The target is NAD(P) transhydrogenase subunit beta.

Target sequence: MLIKIDETLAKQVCDELHIDETDEELATVTALLNGSQAIIDDSIELAIYPDIVDNPLYTRAIITLCQSLYYDRNLATGQPKAVILMVDHLNSICLAKEADTDGSK

Starting nanobody, numbered sequentially along the chain: QVQLVESGGGLVQPGGSLRLSCAASGFDFSFGIMTWVRQAPGKGPEWIAVIFGGGPQSRTDSTKGRFTISRDNAKNTLYLQMTSLKPEDTALYYCAKIKALRREIVYRGPGTQVTVSS

In silico complex, binder last:
Amino acid sequence: MLIKIDETLAKQVCDELHIDETDEELATVTALLNGSQAIIDDSIELAIYPDIVDNPLYTRAIITLCQSLYYDRNLATGQPKAVILMVDHLNSICLAKEADTDGSK
Amino acid sequence: QVQLVESGGGLVQPGGSLRLSCAASGFDFSFGIMTWVRQAPGKGPEWIAVIFGGGPQSRTDSTKGRFTISRDNAKNTLYLQMTSLKPEDTALYYCAKIKALRREIVYRGPGTQVTVSS
Repeated sequence: MLIKIDETLAKQVCDELHIDETDEELATVTALLNGSQAIIDDSIELAIYPDIVDNPLYTRAIITLCQSLYYDRNLATGQPKAVILMVDHLNSICLAKEADTDGSK
Repeated sequence: QVQLVESGGGLVQPGGSLRLSCAASGFDFSFGIMTWVRQAPGKGPEWIAVIFGGGPQSRTDSTKGRFTISRDNAKNTLYLQMTSLKPEDTALYYCAKIKALRREIVYRGPGTQVTVSS
């Protein structure tokens, strides 16, 4: 299940980055949030544990990746380590749920 | 397009060491859950170890601590350090990206042959 990227989230990103909430900046941040969500969704195991999107680290990973892309569109310094660790944690939860299902048989 | 290319295999004597490399491109390697799998003639595939973006998560007891999985996200490269090699380690070794965590391989390389023989 996809989280909705909305104006509230885009404004939160602008506030955290300390940038003005102009129409241009909100459009830029919204586009980066949508791209970041696509990357995070491809990187985690939603099919195994779709409720993982309710974990606060899911939204935080999207926000953090968006913020990194805002200053570095090409990620020339590589993926942010904080996002890597968040994705690892989300995936470890998904893996634990799969093992429980197999083990209960 | 996704590419995984293994290297570092070859002929080695029992007790020797090898370092396998897997060069990755075409996906976000730093987020990828990666694994090494080996397949010996006449046997099914054997999963060696799984590594998450931030570091190793597990390995199998079949290697009894002789093999170490690692990655360098800056170089988009996965490694397998093999020590104390035995003839039964002779196999095709390939790296793979997994998704869905059912050990479902999404992408794999063609593999690199490791032959342990005197």

All the structures and binding outcomes that follow are computed predictions, and none has been measured.

## R102E

The binder's Arg102, in CDR3, rests against the target's Glu98 and hydrogen-bonds to it through the backbone. What happens when R102E reverses its charge?

The predicted effect is neutral, so the starting design remains the baseline, the best design so far. Glu102 gives up the packing but keeps the backbone bond, which suggests that the arginine side chain contributes little.

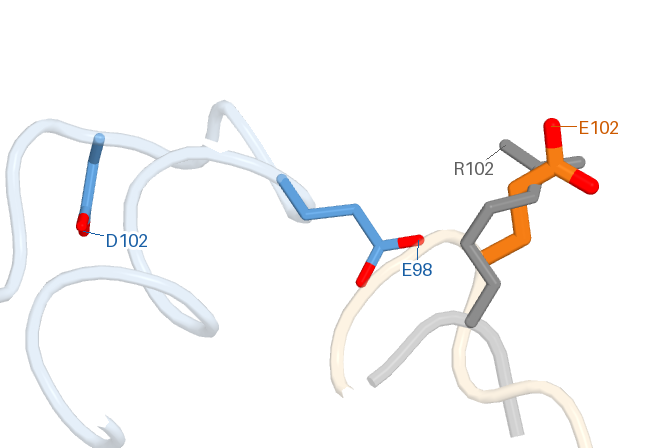
R102E near the target's Glu98 and Asp102, with the old side chain gray, the new one orange and target residues blue. The close-ups each come from a single predicted structure, whose polar contacts are dashed; a bond that most other predictions lack is treated as absent in the text.

## F52S

In CDR2, the binder's Phe52 lies against Asp88 and Ser92 on a target helix. How does a small polar side chain, from F52S, fare beside these polar residues?

It has a negative predicted effect, and the baseline stays. The variant cannot be placed reliably on the target, but serine probably covers too little of the helix to replace a ring.

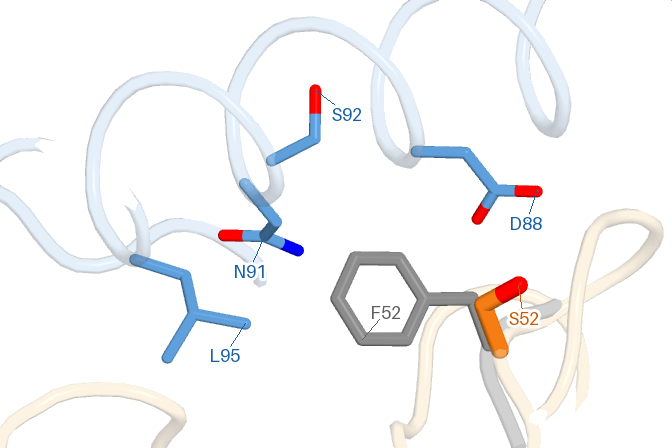
F52S overlaid on the baseline's pose, with the target's Asp88, Asn91, Ser92 and Leu95.

## I33T+F52R

The binder's Ile33, in CDR1, touches the target's Asn91, while Phe52 meets the target's Ser92 and acidic Asp88. What if I33T+F52R supplies a hydroxyl and a positive charge?

The predicted effect is negative, and neither edit is kept. With no trustworthy pose, there is no evidence of a salt bridge. Lost nonpolar packing at either position could be responsible.

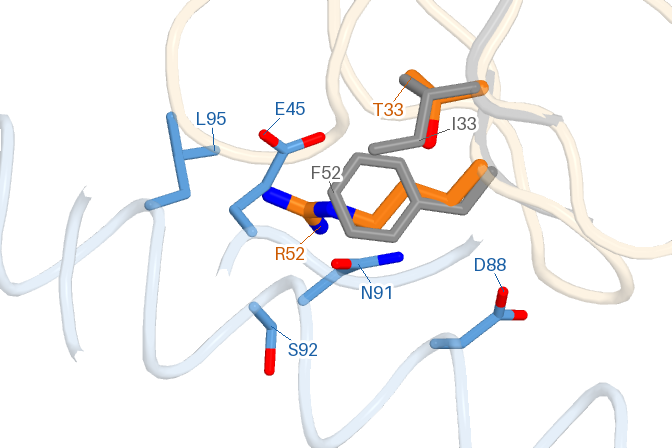
I33T+F52R laid onto the baseline's pose, near the target's Glu45, Asp88, Asn91 and Ser92.

## I33L+I98Q

I33L+I98Q reshapes the binder side chain that touches the target's Asn91 and puts an amide at the binder's Ile98, a CDR3 residue with no stable target contact. How much do such changes matter?

Enough for a negative predicted effect, which leaves the baseline unchanged. The new contacts are uncertain. Either isoleucine may help support its loop, but this variant cannot separate them.

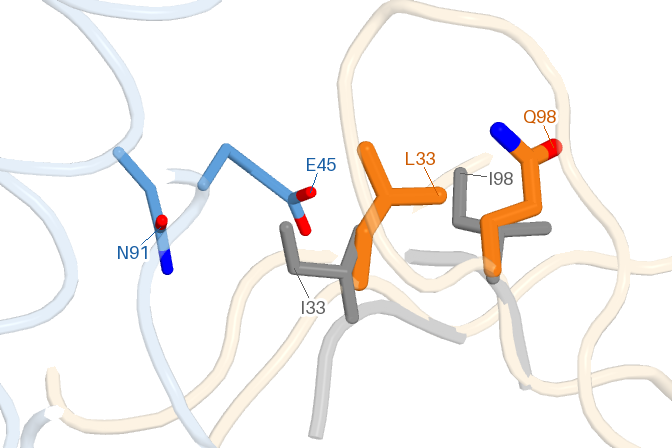
I33L+I98Q superimposed on the baseline's pose, with the target's Glu45 and Asn91.

## K99R+A100L

In CDR3, Lys99 leans on Glu45 in a target loop, and Ala100 only grazes the target's Glu45 and Glu98. What comes of enlarging both with K99R+A100L?

The predicted effect is positive, and this variant becomes the baseline. Leu100 packs against the target's Glu45 and Leu95, and the backbones of the binder's Leu100 and Leu101 both hydrogen-bond to Glu45. Arg99 merely brushes the target's Asp42 and Glu45. Meanwhile, Ile33 leaves the target's Asn91, and Arg102 lets go of the target's Glu98. The new leucine plausibly seats CDR3 against the target loop, though the credit belongs to the pair.

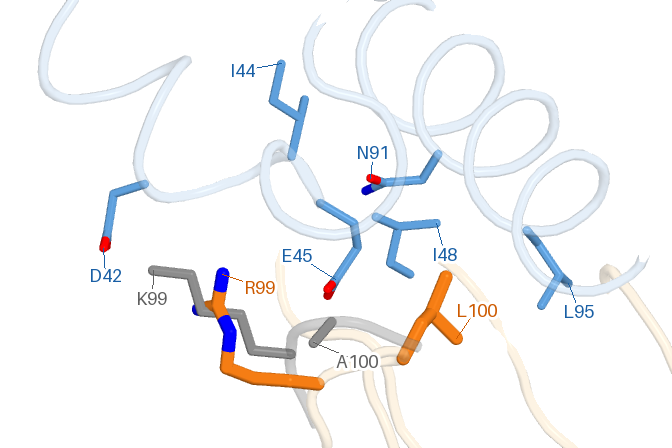
K99R+A100L among the target's Asp42, Glu45, Ile48 and Leu95.

## G54Y+L100K

Gly54 in CDR2 makes a backbone hydrogen bond to the target's Asp88, and Leu100 now sits against the target's Glu45 and Leu95. Where does G54Y+L100K lead, with a ring at one site and a positive charge at the other?

To a strongly negative predicted effect, so both edits are dropped. No dependable pose emerges. Tyrosine may crowd the CDR2 turn, and lysine may be a poor replacement for leucine's packing even with an acid nearby.

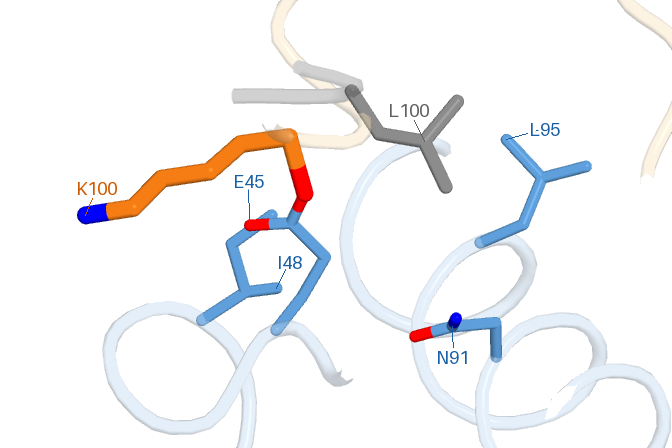
The L100K edit, with the target's Glu45, Ile48, Asn91 and Leu95.

## F31L+F52Q

Phe31 in CDR1 occupies a largely hydrophobic target patch made of Ile39, Ser43, Gln79, Val83, Ile84 and Val87. Phe52 covers the target's Asp88, Asn91 and Ser92. What follows when F31L+F52Q replaces both rings?

The predicted effect is strongly negative, and the baseline holds. The variant's placement is uncertain. Earlier losses with polar residues at binder position 52 make glutamine a suspect, but neither edit is isolated here.

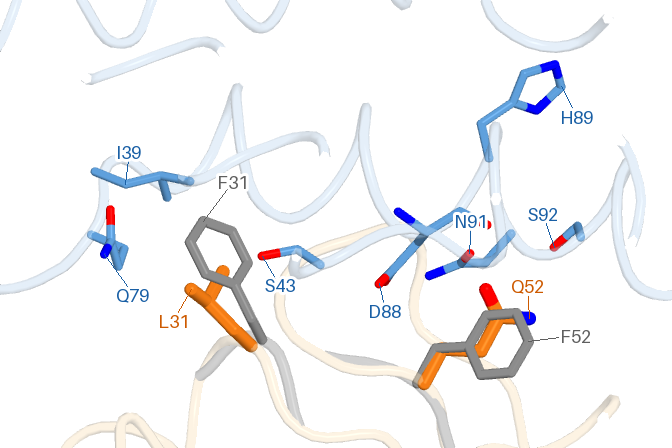
F31L+F52Q laid onto the baseline's pose, with target residues including Ile39, Ser43, Gln79, Asp88 and Asn91.

## L101Y

Leu101 in CDR3 touches the target's Ile48 and bonds through its backbone to the target's Glu45. How does this loop respond to the larger, aromatic side chain of L101Y?

Here the predicted effect is positive, and the edit joins the baseline. Tyr101 preserves both interactions and also reaches the target's Ala47. Its broad ring probably covers this nonpolar stretch more fully.

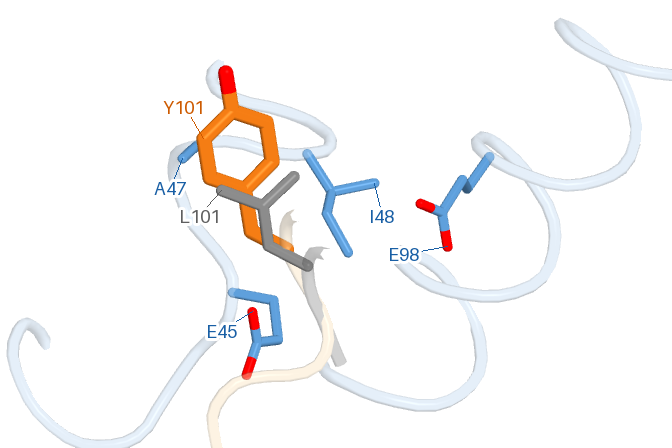
L101Y beside the target's Glu45, Ala47, Ile48 and Glu98.

## S30V

Ser30 in CDR1 meets the target's Gln79 and Ile84, one polar and one hydrophobic. Does it matter if S30V makes this side chain nonpolar?

Hardly: the predicted effect is neutral, and serine stays. Val30 still touches Ile84, but both it and the binder's Phe31 lose contact with Gln79. A better match to one neighbor may be offset by losing the other.

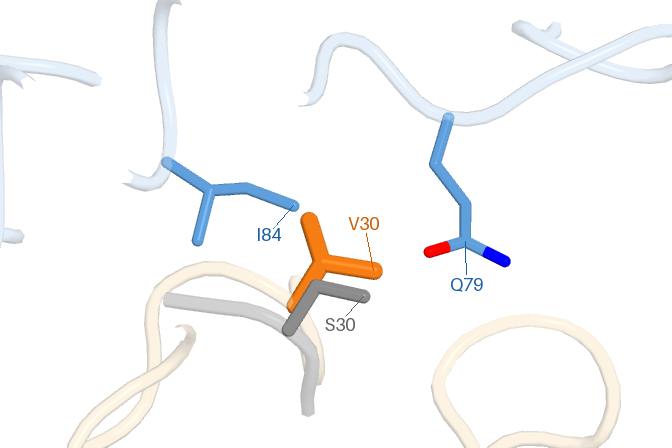
S30V with the target's Gln79 and Ile84.

## F31L

The binder's Phe31 still contacts the target's Ile39, Ser43, Gln79, Val83, Ile84 and Val87. What does F31L do on its own?

Its predicted effect is positive, and it is carried forward. Leu31 keeps all those neighbors except Ile39, so the contacts alone do not explain the gain. Perhaps leucine fits between the helices with less strain. The result also points toward F52Q as the trouble in F31L+F52Q, although the baseline has changed since then.

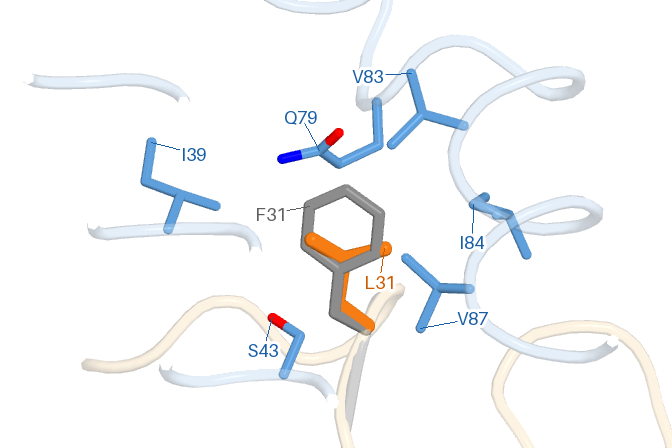
F31L amid the target's Ile39, Ser43, Gln79, Val83, Ile84 and Val87.

## F52S+R59V

In the baseline's CDR2, Phe52 rests on the target's Asp88 and Asn91, and Arg59 on the target's Leu95. Suppose F52S+R59V shortens both: what then?

The predicted effect is strongly negative, and the variant is set aside. Ser52 hydrogen-bonds to Asp88, but Val59 has no lasting target contact, and the binder's Asp28 stops packing against the target's Gln79. The new bond apparently cannot repay the lost coverage of the helix.

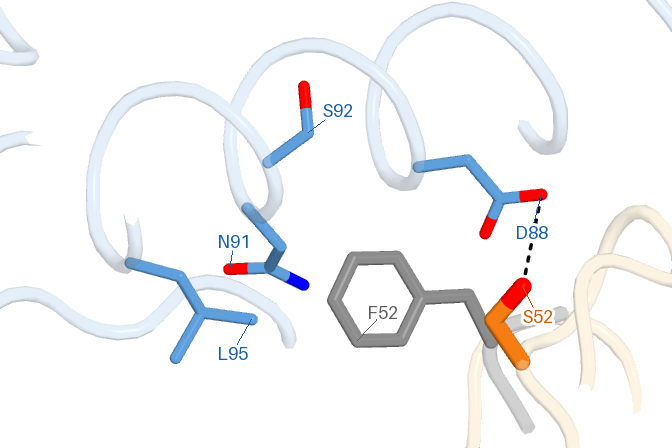
The F52S edit facing the target's Asp88, Asn91, Ser92 and Leu95.

## D28E+I33Y

Asp28 in CDR1 both packs against and hydrogen-bonds to the target's Gln79, while Ile33 touches the target's Glu45 in this baseline. What should we expect when D28E+I33Y lengthens both?

A strongly negative predicted effect follows, so the baseline stands. Glu28 keeps only the hydrogen bond. Tyr33 bonds to the target's Val87 backbone and to Asp88 and Asn91, packing against the latter two, and CDR3 gains some packing as well. However, Phe52 loses the target's Asn91, and Arg99 loses the salt bridge and hydrogen bond it has by now formed with the target's Asp42. The bulky tyrosine may win its contacts by displacing more valuable ones, though Glu28 could share the blame.

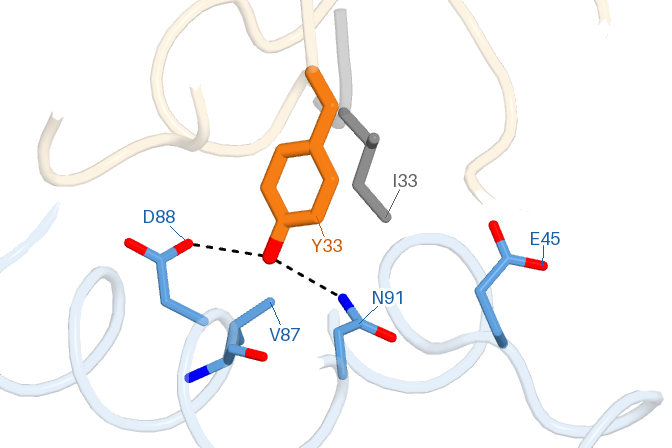
The I33Y edit with the target's Glu45, Val87, Asp88 and Asn91.

## G53Y+L100N

Gly53 in CDR2 offers a backbone hydrogen bond to the target's Asp88. Leu100 does the same for the target's Glu45, while packing against it and Leu95. How does G53Y+L100N compare?

Its predicted effect is strongly negative, and neither edit is retained. The pose is too uncertain to read. Tyrosine could obstruct the close approach of CDR2, while asparagine offers little nonpolar surface to the target's Leu95.

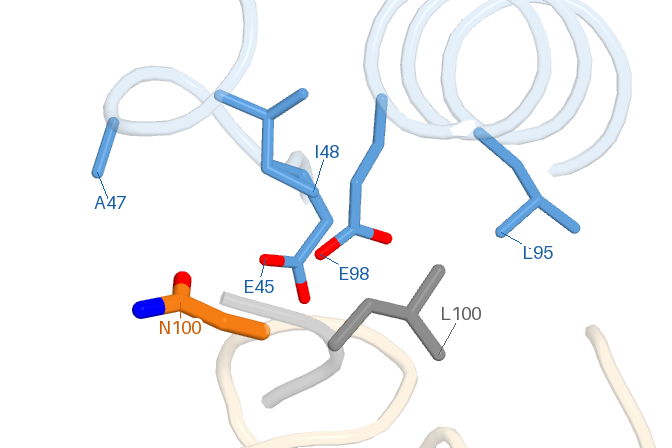
The L100N edit overlaid on the baseline's pose, with the target's Glu45, Ala47, Ile48, Leu95 and Glu98.

## G32S+K97R

Neither Gly32 in CDR1 nor Lys97 in CDR3 makes a consistent contact with the target. What difference, if any, does G32S+K97R make?

The predicted effect is positive, and both edits enter the baseline. Ser32 still has no regular partner, but Arg97 forms a salt bridge with the target's Asp42 and hydrogen-bonds to its backbone. Arginine's reach and multiple hydrogen-bond donors are a likely explanation, although serine might also help by shaping CDR1.

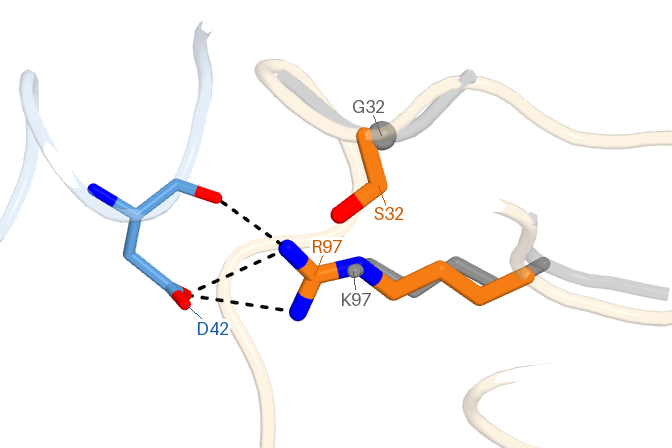
G32S+K97R with the target's Asp42.

## I98N

The binder's Ile98 makes only glancing contact with the target's Glu45. What is the consequence of making it polar with I98N?

The predicted effect is negative, so isoleucine remains. Asn98 skims Glu45 just as lightly, but the binder's Leu100 and Tyr101 both lose their backbone bonds to it. Asp28 also loses packing with the target's Gln79, while Phe52 picks up the target's Leu95. Ile98 probably holds CDR3 in shape, which would also fit the result of I33L+I98Q.

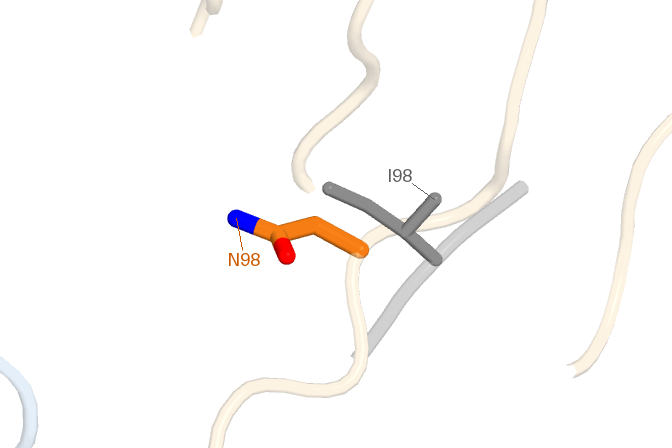
I98N, with no target residue close enough to be drawn.

## G53Y

The backbone of the binder's Gly53 still hydrogen-bonds to the target's Asp88. What does G53Y do with Leu100 left in place?

Even alone, it has a strongly negative predicted effect and is not kept. No reliable pose is available to show why. The turn may need glycine's backbone freedom, or there may be no room for a ring so near the helix.

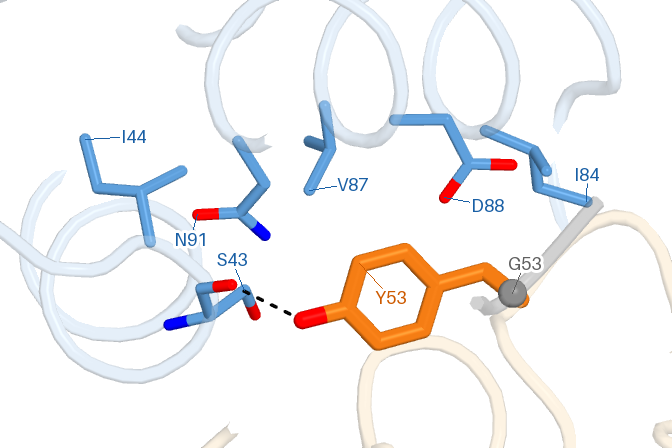
G53Y with the target's Ser43, Ile44, Ile84, Val87, Asp88 and Asn91.

## What this target wants

The best design overall is the baseline reached with G32S+K97R. It carries F31L+G32S+K97R+K99R+A100L+L101Y, whose combined predicted effect relative to the start is strongly positive, and its interface is modelled with confidence.

Final sequence: QVQLVESGGGLVQPGGSLRLSCAASGFDFSLSIMTWVRQAPGKGPEWIAVIFGGGPQSRTDSTKGRFTISRDNAKNTLYLQMTSLKPEDTALYYCARIRLYRREIVYRGPGTQVTVSS

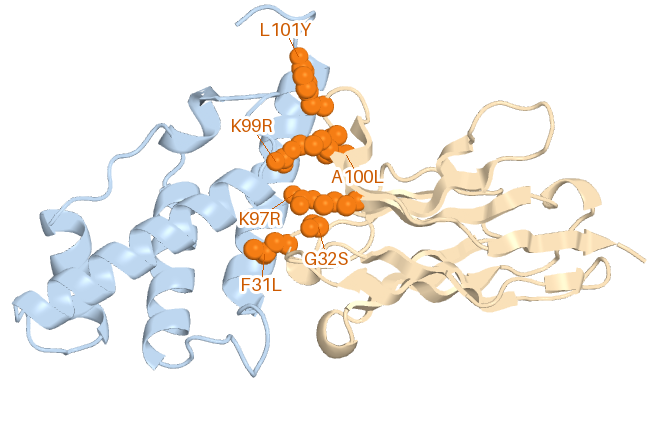
The whole final complex, with the target pale blue, the binder pale orange and side chains that differ from the start as orange spheres.

In CDR1, the predictions favor leucine over phenylalanine at position 31, against the target's Val83, Ile84 and Val87. The binder's Asp28 and Ser30 meet the target's Gln79, and Ile33 sits by the target's Asn91. Every replacement of Ile33 fares worse, though each comes with a second edit.

In CDR2, they favor phenylalanine at 52, lying across the target's Asp88 and Asn91, and glycines at 53 and 54, whose backbones bond to that aspartate. Arg59 adds packing against the target's Leu95.

In CDR3, they favor arginines at 97 and 99 for the target's Asp42, with isoleucine between them as a probable support. Leucine at 100 and tyrosine at 101 cover the target's Leu95, Ala47 and Ile48 while their backbones hold its Glu45.

Valine at binder position 30 and glutamate at 102 appear tolerated. The predictions argue against polar replacements at 52 and 98 and against bulk at 53. Less certainly, since the edits come only in pairs, they also disfavor bulk at 33 or 54 and polar side chains at 100.